The target is JCR33_10640, a UPF0235 protein from Alphaproteobacteria, and the binder is an antibody Fv. The target sequence, which may be one domain of the protein, is: MADANAFWRHVDDGLLLAVRVTPKASADRIEGPLSLDDGSVRLALKVRAVPDKGAANKAVEALIAKAFGVRKSDVAVTSGSTSRLKTVRIDGEPGALASRARTLVEP

The starting antibody is: VH: EVQLVESGGGLIQPGGSLRLSCAASGLTIREVFMHWVRQAPGKGLEWVSVLSRKGRTFYADSVKGRFTISRNNSKNTLYLQMNSLRAEDTAIYYCARVKYEGFASWGQGTLVTVSS VL: DIQMTQSPSSVSASVGDRVTITCRASQGIILSLAWYQQKPGKAPQLLIYAASTLQSGVPPRFSGSGSGTDFTLTITSLQPEDFASYYCQQSYSYYTYTFGGGTKVEIK

A model of the two together, with the target as the first chain:
């Protein structure tokens, strides 16, 4: 089994998350780590928002902000803005954010 | 190399006020989260407060409402304003910075004694 | 409110000895545990974070293990500079960090 924590890593004063987003879902929710064919791990997310410019990204940012207990302004999609495979940066205290990321690995 | 130097400790009576300073070099205080951690004589470590990059503040319950963390970015200096001091606030006060998942940078500490 | 219980409170040991210090969390904290060394009159220094990851510059005779509630710091061959107090610390609770009570390692 791939390392379930591999969807996140430390960056300067924050975390960088690799996510995989399913838009037009029945709810906004975090599904947990997902292993991809290339051996990488992404955090699987579902959002109600349609896959139009900005709507899915705002929903992703809000969902991640709630899960990490930070403000929405501390969360930004930094790559993959038109892709279901996105990179999300969280600005925050690294130790506290890492602790939060580990709770998302639980079944 | 990061250096953190605390100052402003001393002897104060209960109910008094004191302001601690932490001068930093080798890092820019406005760019990182800065913490205060204290240690009562002969006792363990206790986290006190944090100031975020964006100016948000958080406090331990034991000091909430009495202590205020702040900074002066042009002087690269962190502060802890301590009001309504109590005997149980007697401690060495450290400023500290988390890197990754632990307090990797600490000052030498400054002693605050609250006694009649 | 996560309490950290550290044992023993002190240990007497000789240079070359293996020393083991334990830390128990009042609830599961996964890997969110750090260890610090503190010499008299000095600030603590980070040894280990994430239960087992050595901080840069820390000698390999220090190791950490455990997950969940039970954690161990091991010094495999005690050196003269290792006589100090050691503290564990959890970072699982967001901004409600707590430390263990400490273990003093003394020369026999």
């Amino acid at each position: 089994m791939a390392d379930a924590n591999a969807f996140w890593r430390h960056v300067d004063d924050g975390l960088l998350l690799a996510v995989r987003v399913t838009p037009k879902a029945s709810a906004d929710r975090i599904e947990g780590p997902l292993s991809l064919d290339d051996g990488s791990v992404r955090l699987a997310l579902k959002v109600r928002a349609v896959p139009d410019k900005g709507a899915a990204n705002k929903a992703v940012e809000a969902l991640i902000a709630k899960a990490f207990g930070v403000r929405k302004s501390d969360v930004a999609v930094t790559s993959g803005s038109t892709s279901r495979l996105k990179t999300v940066r969280i600005d925050g205290e690294p130790g506290a954010l890492a602790s939060r990321a580990r709770t998302l690995v639980e079944p | 190399e990061v250096q953190l130097v605390e100052s402003g400790g001393g002897l104060i009576q209960p109910g008094g006020s004191l302001r601690l300073s932490c001068a930093a070099s080798g890092l820019t205080i406005r760019e990182v989260f800065m913490h205060w951690v204290r240690q009562a004589p002969g006792k363990g470590l206790e986290w006190v407060s944090v100031l975020s990059r964006k100016g948000r503040t958080f406090y331990a319950d034991s000091v909430k409402g009495r202590f205020t963390i702040s900074r002066n970015n042009s002087k690269n200096t962190l502060y802890l304003q301590m009001n309504s001091l109590r005997a149980e606030d007697t401690a060495i006060y450290y400023c500290a910075r988390v890197k990754y998942e632990g307090f990797a940078s600490w000052g030498q500490g400054t002693l605050v004694t609250v006694s009649s | 409110d996560i309490q950290m219980t550290q044992s023993p409170s002190s240990v007497s040991a000789s240079v070359g000895d293996r020393v083991t210090i334990t830390c128990r969390a009042s609830q599961g904290i996964i890997l969110s545990l750090a260890w610090y060394q503190q010499k008299p009159g000095k600030a603590p220094q980070l040894l280990i974070y994430a239960a087992s990851t050595l901080q840069s510059g820390v000698p390999p005779r220090f190791s950490g293990s455990g997950s969940g509630t039970d954690f161990t710091l091991t010094i495999t061959s005690l050196q003269p500079e290792d006589f100090a107090s050691y503290y564990c610390q959890q970072s699982y609770s967001y901004y409600t960090y707590t430390f263990g009570g400490g273990t003093k390692v003394e020369i026999k």

The site spans helices, strands and loops. It includes acidic D12, D13, D74, D91 and E93, basic R71, R89, R100 and R102, strand residue H10, and a helical stretch from P94 to T103. Numbering runs sequentially along each chain, and antibody residues always carry a heavy-chain or light-chain label.

All structures and binding effects here are computed predictions, not measurements. Each mutant is built on the best design so far, called the reference, and compared with it.

Evaluate heavy-chain Y100S with light-chain S91G: is the predicted binding better, worse or equivalent?

Result: Better, and both substitutions are kept. Heavy-chain S100, in CDR-H3, still rests against target H10 and hydrogen-bonds backbone to backbone with G95, so neither contact needs the aromatic ring. Light-chain G91 loses the serine's backbone hydrogen bond to target S99 and only grazes the helix. Smaller residues may ease the fit, but the contacts do not explain the gain.

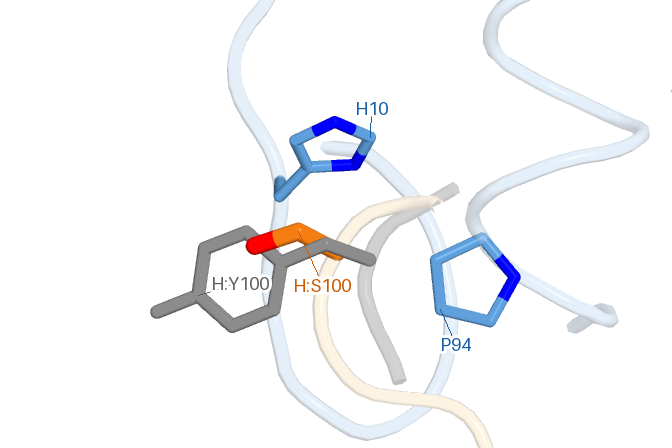
Heavy-chain Y100S near target H10 and P94, with the old side chain gray, the new one orange and target residues blue. In every panel, a dashed line is a polar contact in that particular model; the text follows the consensus of the predictions, so the two can differ.

True or false: with heavy-chain E101D, the antibody is predicted to bind less well than the reference.

Result: True, far less well, with no reliable placement on the target. The CDR-H3 glutamate hydrogen-bonds to target H10, lies against G95 and A98, and forms a salt bridge with R102. Aspartate keeps the charge but is one methylene shorter, so reach probably matters.

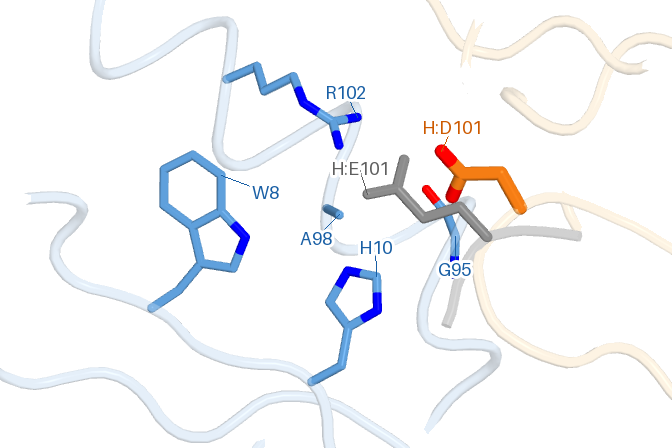
Heavy-chain E101D with target W8, H10, G95, A98 and R102.

Where does the heavy-chain V98L mutant stand relative to the reference in predicted binding?

Result: Far behind, with no dependable binding geometry. The CDR-H3 valine sits against target E93. Leucine is also hydrophobic but longer and differently branched, which suggests little spare room here.

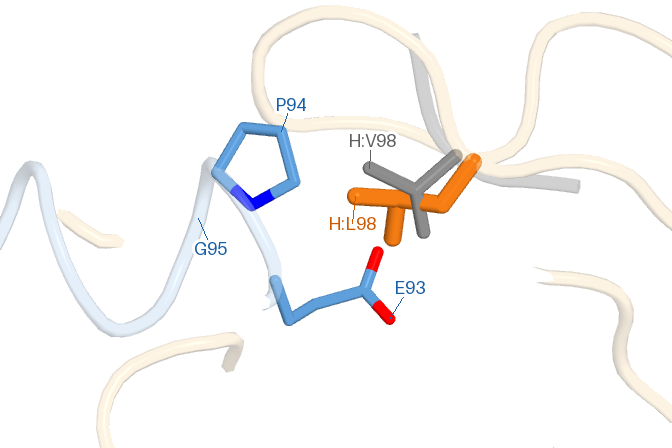
Heavy-chain V98L beside target E93, P94 and G95.

Is the mutant with heavy-chain F33N and light-chain S32D expected to bind less well than the reference?

Result: Yes, much less well, and its position on the target is uncertain. Heavy-chain F33, in CDR-H1, covers target G92 and E93, while light-chain S32, in CDR-L1, hydrogen-bonds to S99. Losing the ring or pressing a charge against the helix could each be responsible.

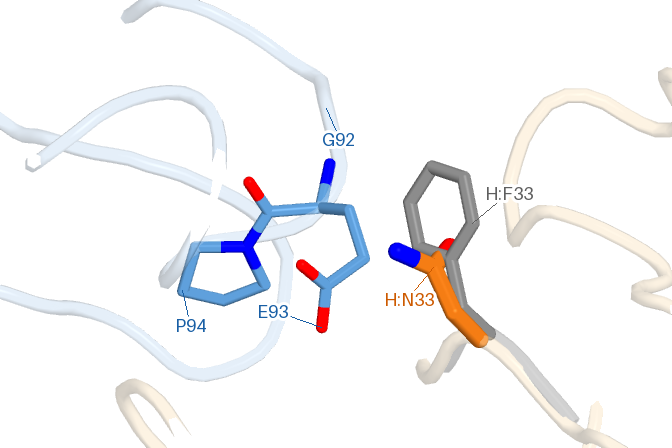
Heavy-chain F33N, laid onto the reference pose, with target G92, E93 and P94.

Would heavy-chain V32I with heavy-chain S52R be a predicted gain or loss for binding?

Result: A gain, and this becomes the reference. In CDR-H1, isoleucine rests on target D12, which valine only brushes. In CDR-H2, arginine forms a salt bridge with target E93, where serine has no lasting contact. Heavy-chain K99 also pairs with D12 and heavy-chain F33 gains a backbone hydrogen bond to D13, although heavy-chain R53 lets go of D13. Closer packing and charge pairing may both contribute.

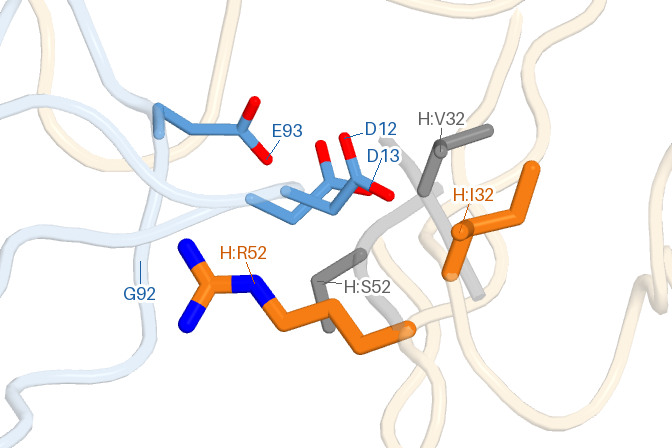
Heavy-chain V32I and S52R with target D12, D13, G92 and E93.

Evaluate light-chain A50V: a better, worse or equivalent binder in the prediction?

Result: Far worse. Alanine and valine alike make only glancing contact with target R102 from CDR-L2. Elsewhere, heavy-chain K99 loses its salt bridge to D12 and heavy-chain E101 gains contact with P94. The added bulk may disturb CDR-H3, but local contacts do not account for so large a drop.

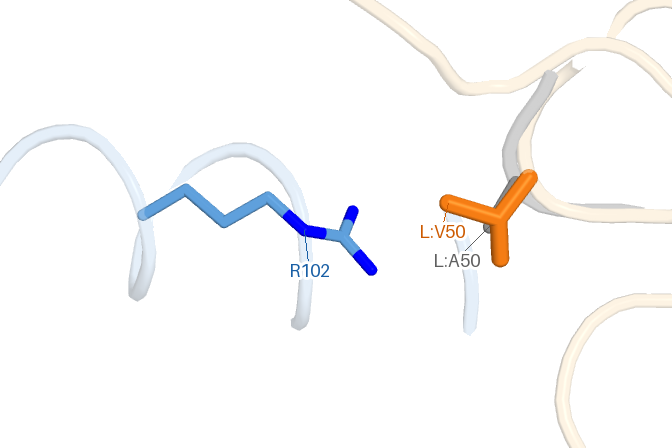
Light-chain A50V near target R102.

True or false: heavy-chain S100Y with light-chain G91L lowers predicted binding.

Result: True, sharply, and no trustworthy complex emerges. In the reference, heavy-chain S100 touches target H10, and light-chain G91, in CDR-L3, now hydrogen-bonds backbone to backbone with A96. The starting design accommodates this tyrosine, so crowding by leucine is the likelier cause, though it is not tested alone.

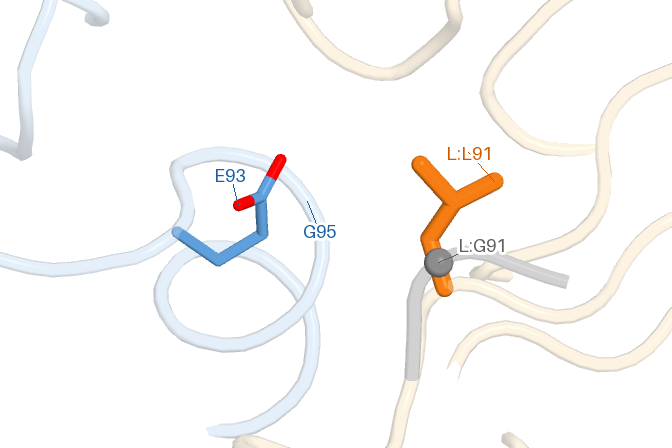
Light-chain G91L with target E93 and G95.

Where does heavy-chain R52P with light-chain Y94L stand against the reference in predicted binding?

Result: Behind it. Proline gives up the salt bridge to target E93 and may constrain CDR-H2. Light-chain Y94, in CDR-L3, hydrogen-bonds to the backbone of target F68 and lies against F68, G69, V70 and A96, whereas leucine keeps only A96. Heavy-chain H35 picks up a hydrogen bond to E93, while heavy-chain R97 loses its pairing with D12. This mutant alone cannot apportion the loss.

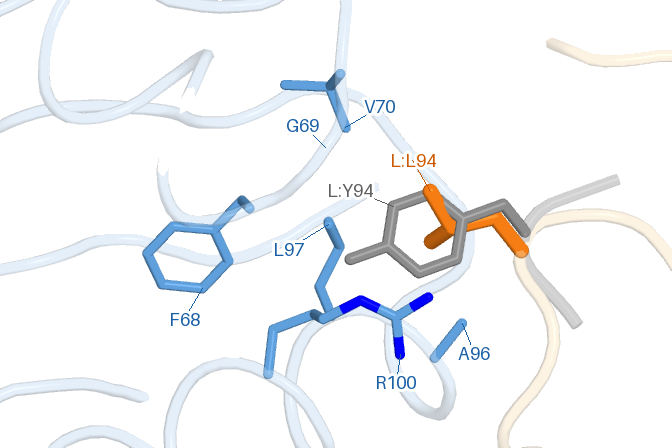
Light-chain Y94L with target F68, G69, V70, A96, L97 and R100.

Does the mutant with light-chain S32Y and S93R bind less well than the reference in the prediction?

Result: Yes, far less well, with no convincing docked arrangement. Light-chain S32 hydrogen-bonds to target S99 and the backbone of G95, while light-chain S93 just skims E93 and A96. Tyrosine probably cannot fit the same close bonds, though the bulky arginine could also interfere.

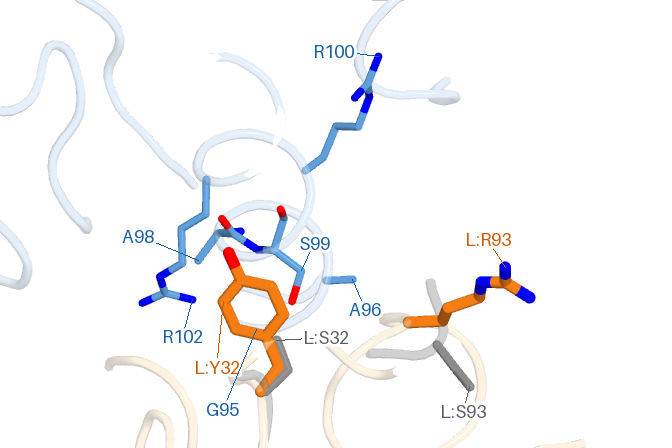
Light-chain S32Y and S93R, laid onto the reference pose, with target G95, A96, A98, S99, R100 and R102.

Would heavy-chain I32F with heavy-chain K54R be a gain or a loss for modelled binding?

Result: A large loss, leaving the binding mode unresolved. Heavy-chain I32 rests on target D12, and heavy-chain K54, in CDR-H2, pairs with D91 and hydrogen-bonds to the backbone of S73. Both replacements keep the general chemistry but add bulk, so either may fit poorly.

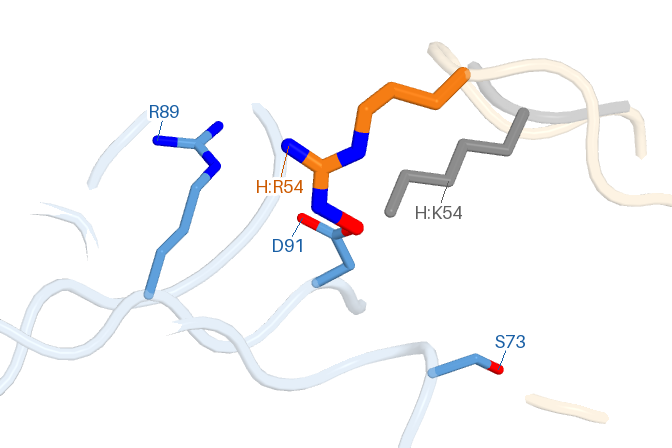
Heavy-chain K54R with target S73, R89 and D91.

Evaluate heavy-chain I32N with light-chain I29W: is binding expected to be better, worse or equivalent?

Result: Far worse, with no reliable fit to the target. Asparagine replaces the hydrophobic side chain against target D12 with a polar one. Light-chain I29 scarcely reaches target S99, so tryptophan may act by distorting CDR-L1. The two effects cannot be separated.

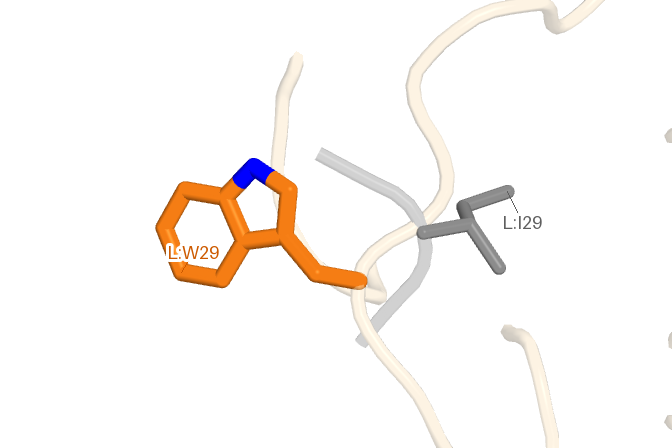
Light-chain I29W, laid onto the reference pose, with no target residue close enough to draw.

True or false: with light-chain Y94L alone, predicted binding falls below the reference.

Result: False; it improves, and the substitution is kept. Leucine gives up the tyrosine's hydrogen bond to target F68 and settles against G69 and R100. Neighbouring light-chain Y92 gains a backbone hydrogen bond to R100, while heavy-chain S100 loses contact with H10. The smaller side chain may let CDR-L3 sit better on the helix. This also points to heavy-chain R52P as the liability in the earlier pair.

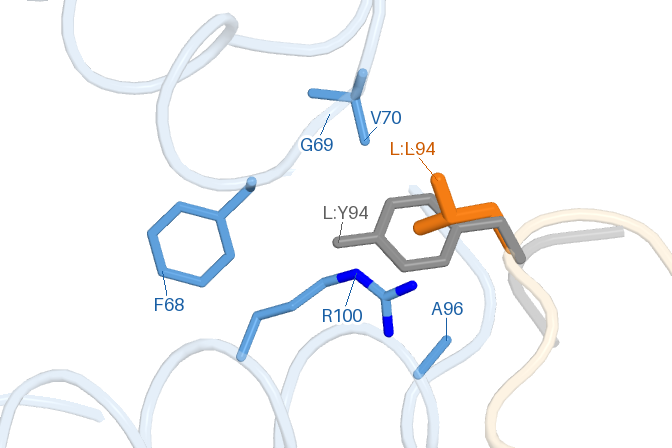
Light-chain Y94L with target F68, G69, V70, A96 and R100.

Where does the prediction place heavy-chain R56Y with light-chain S52N relative to the reference?

Result: Far behind. Heavy-chain R56, in CDR-H2, forms a salt bridge with target D74 and lies against R71 despite their like charges. Tyrosine merely touches S73. Heavy-chain R52 picks up D74, but heavy-chain F33 comes off E93. Light-chain position 52 makes no sustained contact either way, so losing the arginine is the more plausible cause.

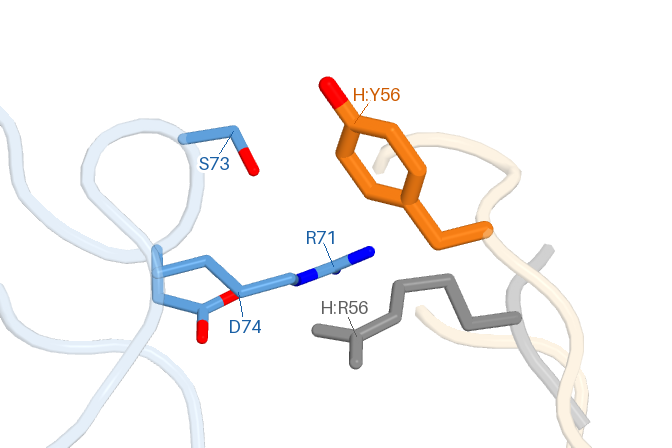
Heavy-chain R56Y with target R71, S73 and D74.

Is the mutant with heavy-chain I32V and light-chain Y95W predicted to bind less well than the reference?

Result: Yes, less well. Valine still rests on target D12, and tryptophan, like tyrosine, only brushes G69 from CDR-L3. Light-chain L94 even gains contact with A96. The contacts do not explain the decline.

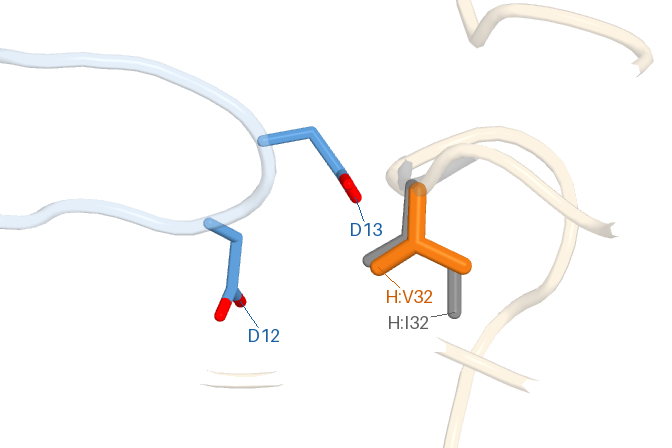
Heavy-chain I32V with target D12 and D13.

Would heavy-chain R52W with light-chain Y97R be a predicted gain or loss?

Result: A large loss. Tryptophan lies on target G92 in place of the arginine's salt bridge to E93. Light-chain R97 forms its own bridge to E93, replacing the CDR-L3 tyrosine's hydrogen bond and packing. The antibody shifts, and heavy-chain I32 and F33 lose their respective contact with D12 and hydrogen bond to D13. Supplying the charge from another position apparently does not compensate.

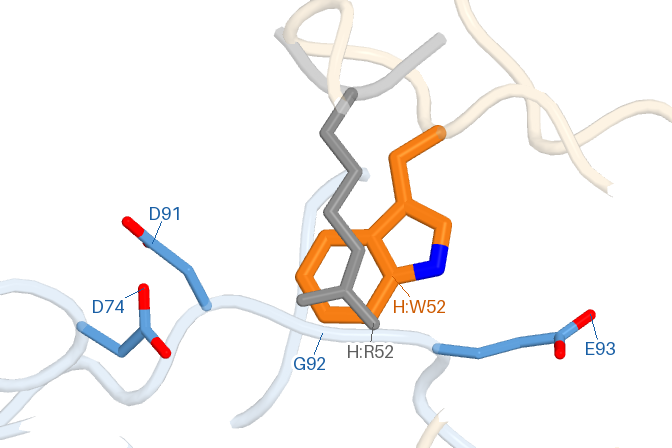
Heavy-chain R52W with target D74, D91, G92 and E93.

The best design overall carries heavy-chain V32I, S52R and Y100S with light-chain S91G and Y94L. It is predicted to bind far better than the start, with a confidently modelled interface. Its sequence is: VH: EVQLVESGGGLIQPGGSLRLSCAASGLTIREIFMHWVRQAPGKGLEWVSVLRRKGRTFYADSVKGRFTISRNNSKNTLYLQMNSLRAEDTAIYYCARVKSEGFASWGQGTLVTVSS VL: DIQMTQSPSSVSASVGDRVTITCRASQGIILSLAWYQQKPGKAPQLLIYAASTLQSGVPPRFSGSGSGTDFTLTITSLQPEDFASYYCQQGYSLYTYTFGGGTKVEIK

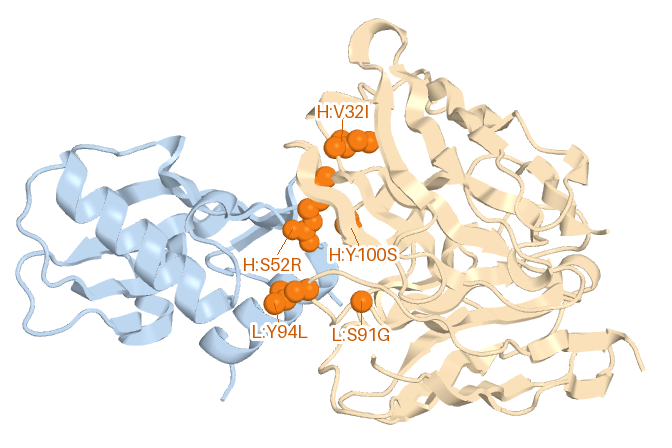
The final complex, with the target pale blue, the antibody pale orange and side chains that differ from the start as orange spheres.

Against this target, the predictions favor basic side chains facing the acidic residues: heavy-chain R52 at E93, R53 and K54 at D91, R56 at D74, and R97 and K99 at D12. Heavy-chain E101 supplies an acid long enough to reach target H10 and R102. Packing comes from heavy-chain I32 on D12, F33 across D13 and D91 to E93, and compact V98 on P94, while light-chain Y97 hydrogen-bonds to E93.

Along the target helix, they favor small residues at heavy-chain 100 and light-chain 32, 50 and 91, with leucine at light-chain 94 against G69 and R100. The clearest things to avoid are shortening heavy-chain E101 and enlarging heavy-chain V98 or light-chain A50. Replacing heavy-chain R52 or R56, or adding bulk at light-chain 32 or 91, also looks unfavorable, though that evidence comes from paired substitutions.